A tyrosine on one of the target's strands sat at the heart of this binding site, surrounded by further aromatic side chains on the neighbouring strands and loops. The target was a DUF6273 domain-containing protein from Eubacteriales, possibly just one domain of it, and the binder was a 125-residue nanobody. Every structure was predicted, and every verdict on binding came from scoring those modelled interfaces rather than from measurement.

Target sequence: MKKEITTTTAPAIEAGAKFTFGGIDWIALEVAPDYVLSLAADVIEQRAFDTKEKNDFASSSLRAYLNGEFLKRLVKAGAPEAAFIPLNIDLTSDDGLKDYGTDTAKIGLISCEQYRRFRSIIPNASDWWWTCTPYSTERNGYARIVRYVSTDGTLLSNYAYHGSSGVRPLCCLKSEILVSAYDEEAKKRSDALDMMKHLAAAFDVKPEEVFSEGRE

Starting nanobody: EVQLVESGGGLVQPGGSLRLSCAASGFTISDFDIAWFRQAPGKEREGVSGIDPYKGDAYYADSVKGRFTISSDNAKNTVYLQMNSLRPEDTAVYYCARMLDFLPNRLAEAGYGYWGKGTLVTVSS

Computed backbone of the complex, before any changes:
């Protein structure tokens, strides 16, 4: 059966769109001319929020992992480090305390405020997953409790040291680098189609004859 | 699949003792609080005792404090409830459950899930 070959353009990145970058599938949460705020499309692994049991993301073992080993893995998989615009991470606790302030990092976690804002375009995940939002702080005796999301999308809370909760990274990507990566893939595909056309012409073979198999 | 299976219930005289077991599978108990709840005939289910098996931090309802002891054996993935000085008002079906949502009342039923089928404890002469 002949397969119709079509040229594919880079997909338009709109809010809610899924795309692949750095070997990870992402959901575009917010799209601006110069950036795309992106959440992993699903949980990528399970990790404790903090091995020292604190709900302050800025000092957490999870933050260190995301901006160390994990970021290196994204780079190895083709996402240049320059693509990641540092996030401004609001660590206001879910009850409104600003004791932890803000954090700046290339890879973060979504806050409860952002989750509520983008809820309609965030698919439920295959496992429960951390936000960066503290339940409260030491001021009220809750320095170990983090808000997290269940598989049905419900906001709940768990201890920061429990290792069974999923990680769903958040990042902010430069639009021009993301578009350039897709343009390279489109060019490779176009070049391959041109090569096939040249070979078919050189041997007086129609392209549809090349792809006529014992049929699909 | 997450499962919790209770055992060790039975008939006992007032002042007697029983030891309940909650065998967990499908998850590691040191990752979650495990708690016992009970439901007497005609009553709502109420929290009895809970434990964080990672830290060994145990907590109790006022009605059982001093009489009941919760513990864990993490190697066997099992939580135990030692019930001493039993009274007729301790008669109930006892359930174990895993924490899903932290609440300030750590024995609030709304924070728990993956309920076992329960084991009956009858305290009667």
């Amino acid at each position: 059966m002949k397969k119709e070959i079509t040229t594919t353009t880079a997909p338009a990145i709109e809010a809610g769109a899924k795309f692949t970058f750095g070997g990870i599938d992402w959901i575009a949460l917010e799209v601006a001319p110069d950036y795309v705020l992106s959440l992993a499309a699903d949980v990528i692994e399970q990790r404790a929020f903090d091995t020292k049991e604190k709900n302050d993301f800025a000092s957490s073992s999870l933050r260190a992992y995301l901006n160390g080993e994990f970021l290196k893995r994204l780079v190895k998989a083709g996402a240049p480090e320059a693509a990641f615009i540092p996030l401004n991470i609001d660590l206001t606790s879910d009850d409104g305390l600003k004791d932890y302030g803000t954090d700046t990092a290339k890879i973060g976690l979504i806050s409860c405020e952002q989750y509520r804002r983008f809820r309609s375009i965030i698919p439920n995940a295959s496992d429960w997953w951390w936000t960066c939002t503290p339940y409260s702080t030491e001021r009220n005796g809750y320095a170990r409790i983090v808000r997290y999301v269940s598989t049905d999308g419900t906001l709940l809370s768990n201890y920061a040291y429990h290792g069974s909760s999923g990680v769903r990274p958040l990042c902010c990507l430069k639009s021009e680098i993301l578009v350039s990566a897709y343009d390279e893939e489109a060019k490779k595909r176009s070049d391959a189609l041109d090569m096939m056309k040249h070979l078919a012409a050189a041997f007086d073979v129609k392209p549809e004859e090349v792809f006529s198999e014992g049929r699909e | 699949e997450v499962q919790l299976v209770e055992s060790g219930g039975g008939l006992v005289q007032p002042g007697g003792s029983l030891r309940l077991s909650c065998a967990a599978s499908g998850f590691t108990i040191s990752d979650f609080d495990i708690a016992w709840f009970r439901q007497a005939p005609g009553k709502e289910r109420e929290g009895v005792s809970g434990i964080d098996p990672y830290k060994g931090d145990a907590y109790y309802a006022d009605s059982v404090k001093g009489r009941f002891t919760i513990s864990s054996d993490n190697a066997k993935n099992t939580v135990y409830l030692q019930m001493n000085s039993l009274r007729p008002e301790d008669t109930a079906v006892y359930y174990c459950a895993r924490m899903l949502d932290f609440l300030p009342n750590r024995l609030a039923e709304a924070g728990y899930g993956y309920w076992g089928k329960g084991t009956l404890v009858t305290v009667s002469s």

Numbering ran sequentially along each chain, without an antibody scheme. That central tyrosine was the target's Tyr159, approached by the binder's Met99, Phe102 and Arg106 from CDR3. The binder's CDR2 faced the target's Glu53, Arg144 and Tyr161, while CDR1 lay against its His162 and Ser164. All replacements were in the binder, and each trial was built on and compared with the best design so far, called the reference.

Tyr54His/Lys55Arg, in CDR2, came out ahead of the starting design in the prediction. His54 lay against the target's Tyr161 as the tyrosine had, and added a hydrogen bond to its Glu53. Arg55 preserved the lysine's salt bridge with Glu53 but packed against the target's Arg144 instead of Tyr161. Flat guanidinium groups can stack despite their like charges, which may have made this tolerable. The binder's Asp31 and Phe32 also settled against the target's His162, and both replacements entered the reference.

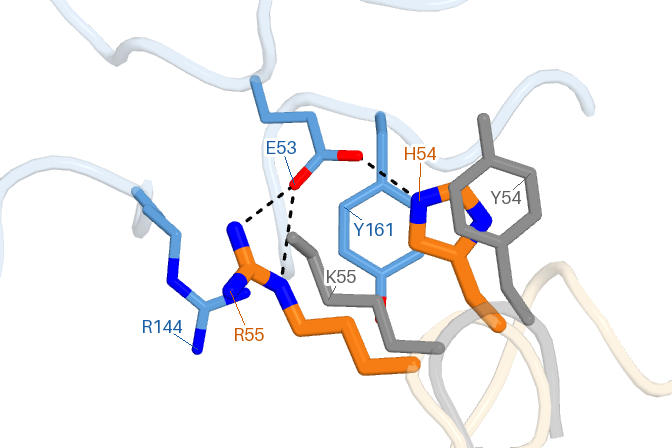
Tyr54His/Lys55Arg beside the target's Glu53, Arg144 and Tyr161, with old side chains in gray, new ones in orange and target residues in blue. Only one of the repeated predictions is pictured each time, with dashes for its possible hydrogen bonds; the text goes by what most predictions agree on, which may be fewer bonds.

With Asp101Glu/Arg106Lys in CDR3, the design fell far behind in the prediction and was dropped. Asp101 had rested on the target's Leu156 and hydrogen-bonded to the backbone of its Ser157, while Arg106 had bonded to its Tyr159. The variant had no reliable placement. Both charges were conserved, so reach and hydrogen-bond geometry probably mattered.

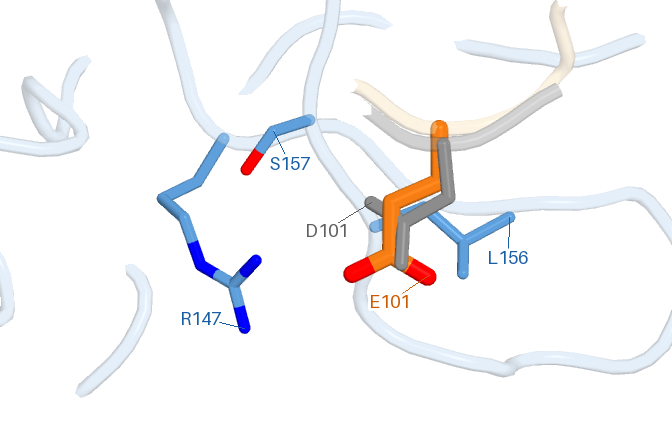
Asp101Glu with the target's Arg147, Leu156 and Ser157.

His54Trp/Arg55Tyr came out behind in the prediction, leaving the reference unchanged. Both original CDR2 residues had engaged the target's Glu53, by a hydrogen bond and a salt bridge respectively. The model could not position the variant with confidence, but exchanging a positive charge for more aromatic bulk plausibly suited that acidic neighbour poorly.

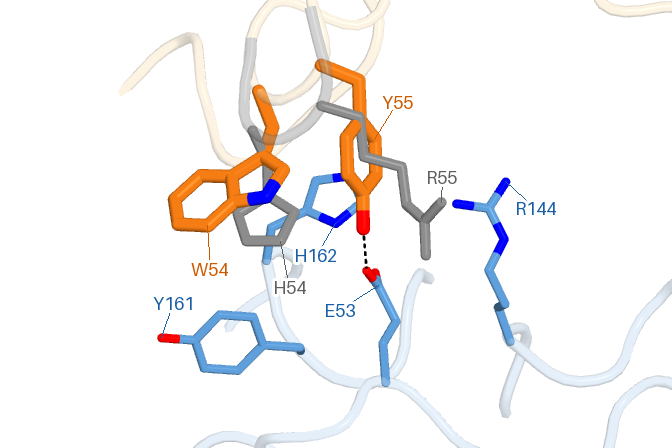
His54Trp/Arg55Tyr near the target's Glu53, Arg144, Tyr161 and His162.

The prediction put Ser30Ala/Phe102Ala far behind, and it was discarded. Ser30 in CDR1 had only grazed the target's Tyr161. Phe102, by contrast, had nestled among the target's Tyr135, Tyr142, Ile145, Ser157 and Tyr159, with a backbone-to-backbone hydrogen bond to Ser157. No trustworthy complex emerged. A methyl group could hardly fill the ring's space, making that replacement the likelier cause, although it was not tested alone.

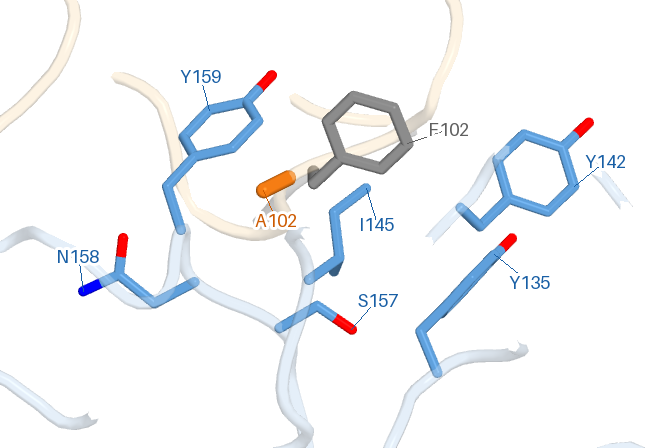
Phe102Ala among the target's Tyr135, Tyr142, Ile145, Ser157, Asn158 and Tyr159.

Met99Tyr/Tyr114Lys, in CDR3, ended far behind in the prediction and was not kept. Met99 had packed against the target's Tyr159, and Tyr114 had brushed its Trp128. The variant's position was uncertain. A rigid ring may have fitted worse than flexible methionine, or the lysine may have unsettled the base of the loop.

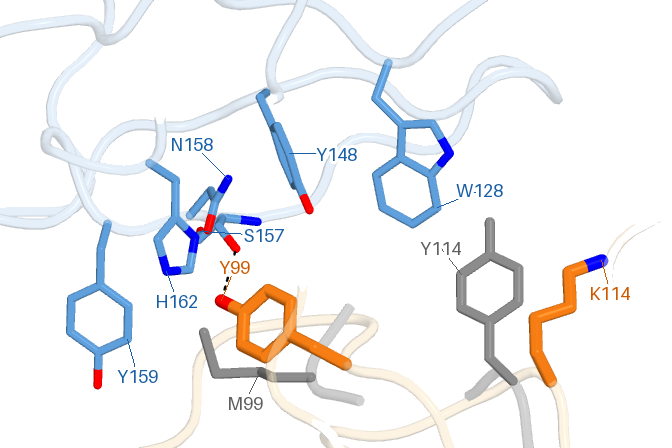
Met99Tyr/Tyr114Lys with the target's Trp128, Tyr148, Ser157, Asn158, Tyr159 and His162.

Asp52Tyr/Leu100Phe moved ahead in the prediction and became the reference. In CDR2, Asp52 had hydrogen-bonded to the target's Tyr161; Tyr52 instead bonded to its Glu53 and packed against both Glu53 and Tyr159. In CDR3, Phe100 retained the leucine's contact with the target's Trp128 and its backbone hydrogen bond to Tyr148, while also reaching Leu156. The added packing apparently outweighed some losses, for the binder's Asp31 gave up its hydrogen bonds to the target's His162 and Ser164, and His54 its bond to Glu53.

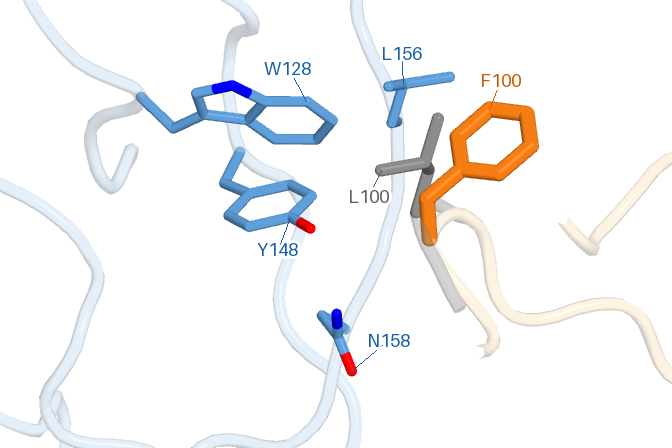
Leu100Phe beside the target's Trp128, Tyr148, Leu156 and Asn158.

His54Trp/Asp101Met landed far behind in the prediction, so the reference stood. His54 had been resting on the target's Tyr161, and Asp101 had contacted its Leu156 and Ser157. The variant could not be placed reliably. Methionine could not reproduce the carboxylate's hydrogen bond to the Ser157 backbone, but tryptophan had also appeared in an earlier setback, so either could have contributed.

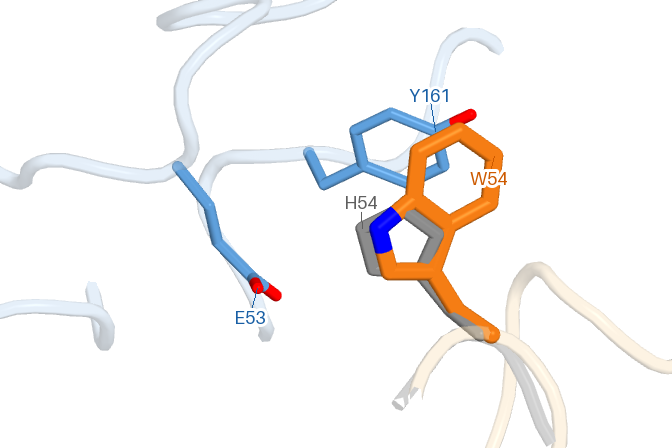
His54Trp, from the variant overlaid on the earlier design's pose, with the target's Glu53 and Tyr161.

Tyr52Asp/His54Tyr, which restored two starting residues, came out behind in the prediction and was set aside. Asp52 lost the tyrosine's contacts with the target's Glu53 and Tyr159 and only skimmed its His162, from which the binder's Asp31 also drew away. Tyr54 packed on the target's Tyr161 just as histidine had. The changed contacts therefore pointed mainly to position 52.

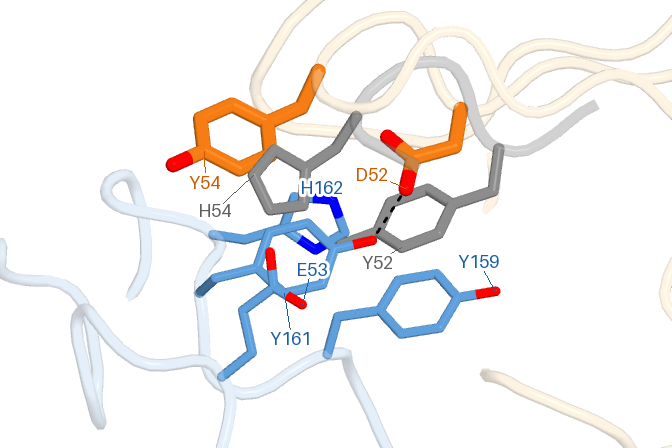
Tyr52Asp/His54Tyr near the target's Glu53, Tyr159, Tyr161 and His162.

For Asp31Glu/Ala110Arg, the predicted result was a step ahead, and both were carried forward. Asp31 in CDR1 had merely packed against the target's His162. The longer Glu31 kept that contact, reached the target's Tyr161, and hydrogen-bonded to its Ser164 and the backbone of Gly163. Position 110 in CDR3 had no lasting contact with the target before or after, so the glutamate's reach was the more evident explanation.

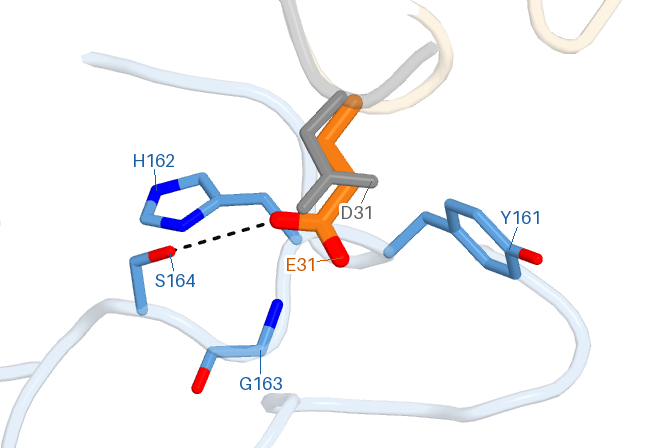
Asp31Glu against the target's Tyr161, His162, Gly163 and Ser164.

Tyr52Pro/Asp101Glu dropped far behind in the prediction and was rejected, with no dependable model of the complex. Proline lacked the hydroxyl and aromatic ring that Tyr52 had presented to the target's Glu53 and Tyr159. Glutamate again lengthened the side chain that had bonded to the target's Ser157 backbone. Either could have been costly.

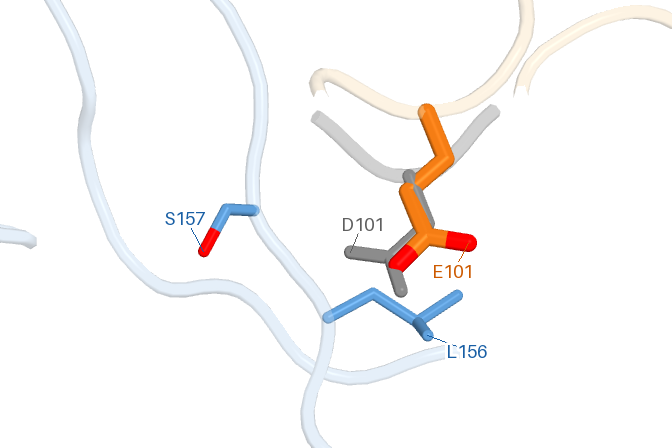
Asp101Glu next to the target's Leu156 and Ser157.

Asp33Glu/Phe102Glu came out far behind in the prediction, and the reference was retained. Asp33 in CDR1 had both packed against and hydrogen-bonded to the target's Tyr159, while Phe102 had occupied the pocket formed by its Tyr135, Tyr142, Ile145 and Ser157. The new arrangement remained unresolved. Burying a carboxylate in that largely nonpolar pocket would be expensive, and lengthening residue 33 may have added to the cost.

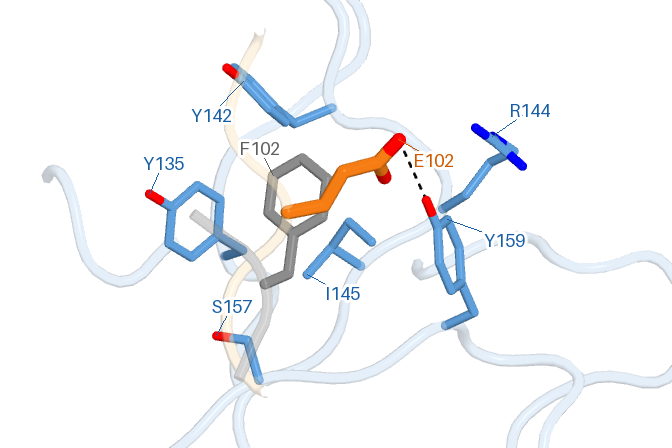
Phe102Glu with the target's Tyr135, Tyr142, Arg144, Ile145, Ser157 and Tyr159.

The prediction left Tyr52Asn/Phe102Asp far behind, and neither was adopted. Small polar groups replaced both the ring against the target's Glu53 and Tyr159 and the ring in the pocket by its Ile145. No convincing pose was found, consistent with the loss of packing from both CDR2 and CDR3.

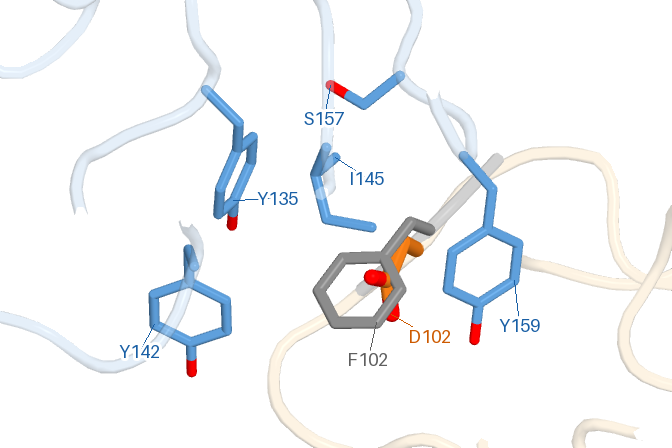
Phe102Asp, from the variant superimposed on the earlier design's pose, with the target's Tyr135, Tyr142, Ile145, Ser157 and Tyr159.

Phe32Tyr/Phe102Val came out behind in the prediction and was not retained. Tyr32 in CDR1 stayed against the target's His162 and added a hydrogen bond to it. Val102 kept the backbone bond to the target's Ser157 and packed on its Ile145, Ser157, Asn158 and Tyr159, but no longer reached Tyr135 or Tyr142. The binder's Pro104 picked up Tyr135. Valine thus seemed to hold the loop in place while filling the pocket less well than a ring.

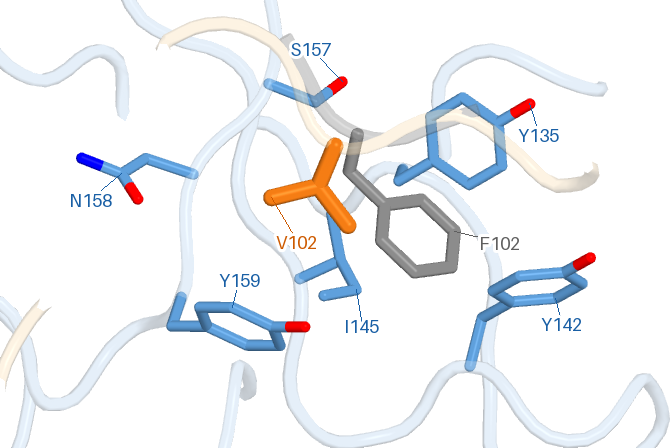
Phe102Val among the target's Tyr135, Tyr142, Ile145, Ser157, Asn158 and Tyr159.

Under Phe32Leu/Tyr52His, the design slipped far behind in the prediction, and the reference stayed. Leu32 still packed against the target's His162. His52 kept contact with the target's Tyr159 but lost both the hydrogen bond and the packing with its Glu53, and the binder shifted on the surface. The shorter ring may have been unable to span both partners.

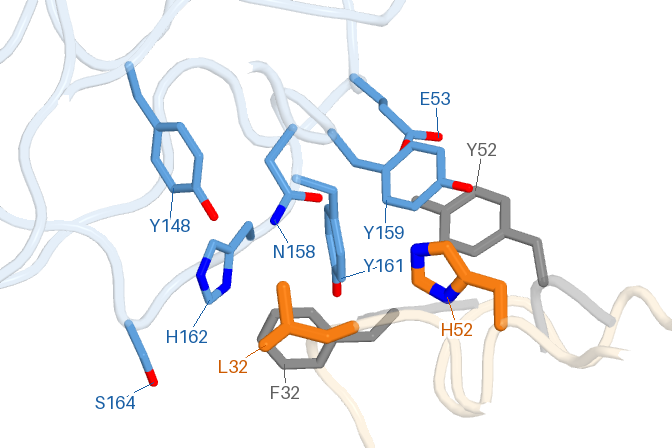
Phe32Leu/Tyr52His with the target's Glu53, Tyr148, Asn158, Tyr159, Tyr161, His162 and Ser164.

Phe32Ile/Asn105Asp came out ahead in the prediction and was taken into the reference. Where Phe32 had packed against the target's His162, Ile32 only lightly touched that residue, Asn158 and Tyr159. Position 105 in CDR3 made no steady target contact in either form, though the neighbouring Pro104 gained packing against the target's Tyr135. These contacts did not clearly explain the gain.

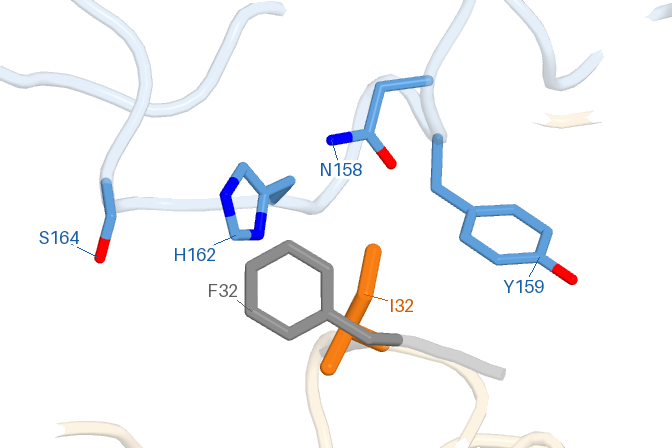
Phe32Ile near the target's Asn158, Tyr159, His162 and Ser164.

That design was the best overall, far ahead of the start in the prediction and with a confidently modelled interface. It carried Asp31Glu/Phe32Ile/Asp52Tyr/Tyr54His/Lys55Arg/Leu100Phe/Asn105Asp/Ala110Arg.

Final nanobody: EVQLVESGGGLVQPGGSLRLSCAASGFTISEIDIAWFRQAPGKEREGVSGIYPHRGDAYYADSVKGRFTISSDNAKNTVYLQMNSLRPEDTAVYYCARMFDFLPDRLAERGYGYWGKGTLVTVSS

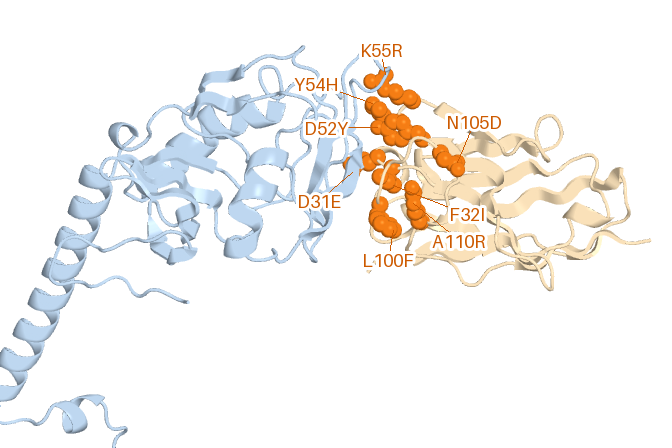
The whole final complex, with the target in pale blue, the binder in pale orange and side chains that differ from the start as orange spheres.

Because replacements always came in pairs, the preferences at single positions remained inferences. In CDR3, the predictions favored an aromatic ring at 102, packed among the target's Tyr142, Ile145 and Tyr159, and another at 100 against its Trp128 and Leu156. Both residues also made backbone hydrogen bonds to the target, and between them a short aspartate at 101 bonded to its Ser157 backbone. The binder's Asp33, Met99 and Arg106 stayed around the target's Tyr159.

In CDR2, the predictions favored tyrosine at 52 to span the target's Glu53 and Tyr159, a modest ring such as histidine at 54 against its Tyr161, and a positive charge at 55 for Glu53. In CDR1, they favored a glutamate at 31 long enough to reach the target's Gly163 backbone, while position 32 did not need a ring. The choices to avoid, as far as the predictions showed, were small or acidic residues at 102, longer side chains at 101, tryptophan at 54, and anything at 52 that gave up the contact with Glu53.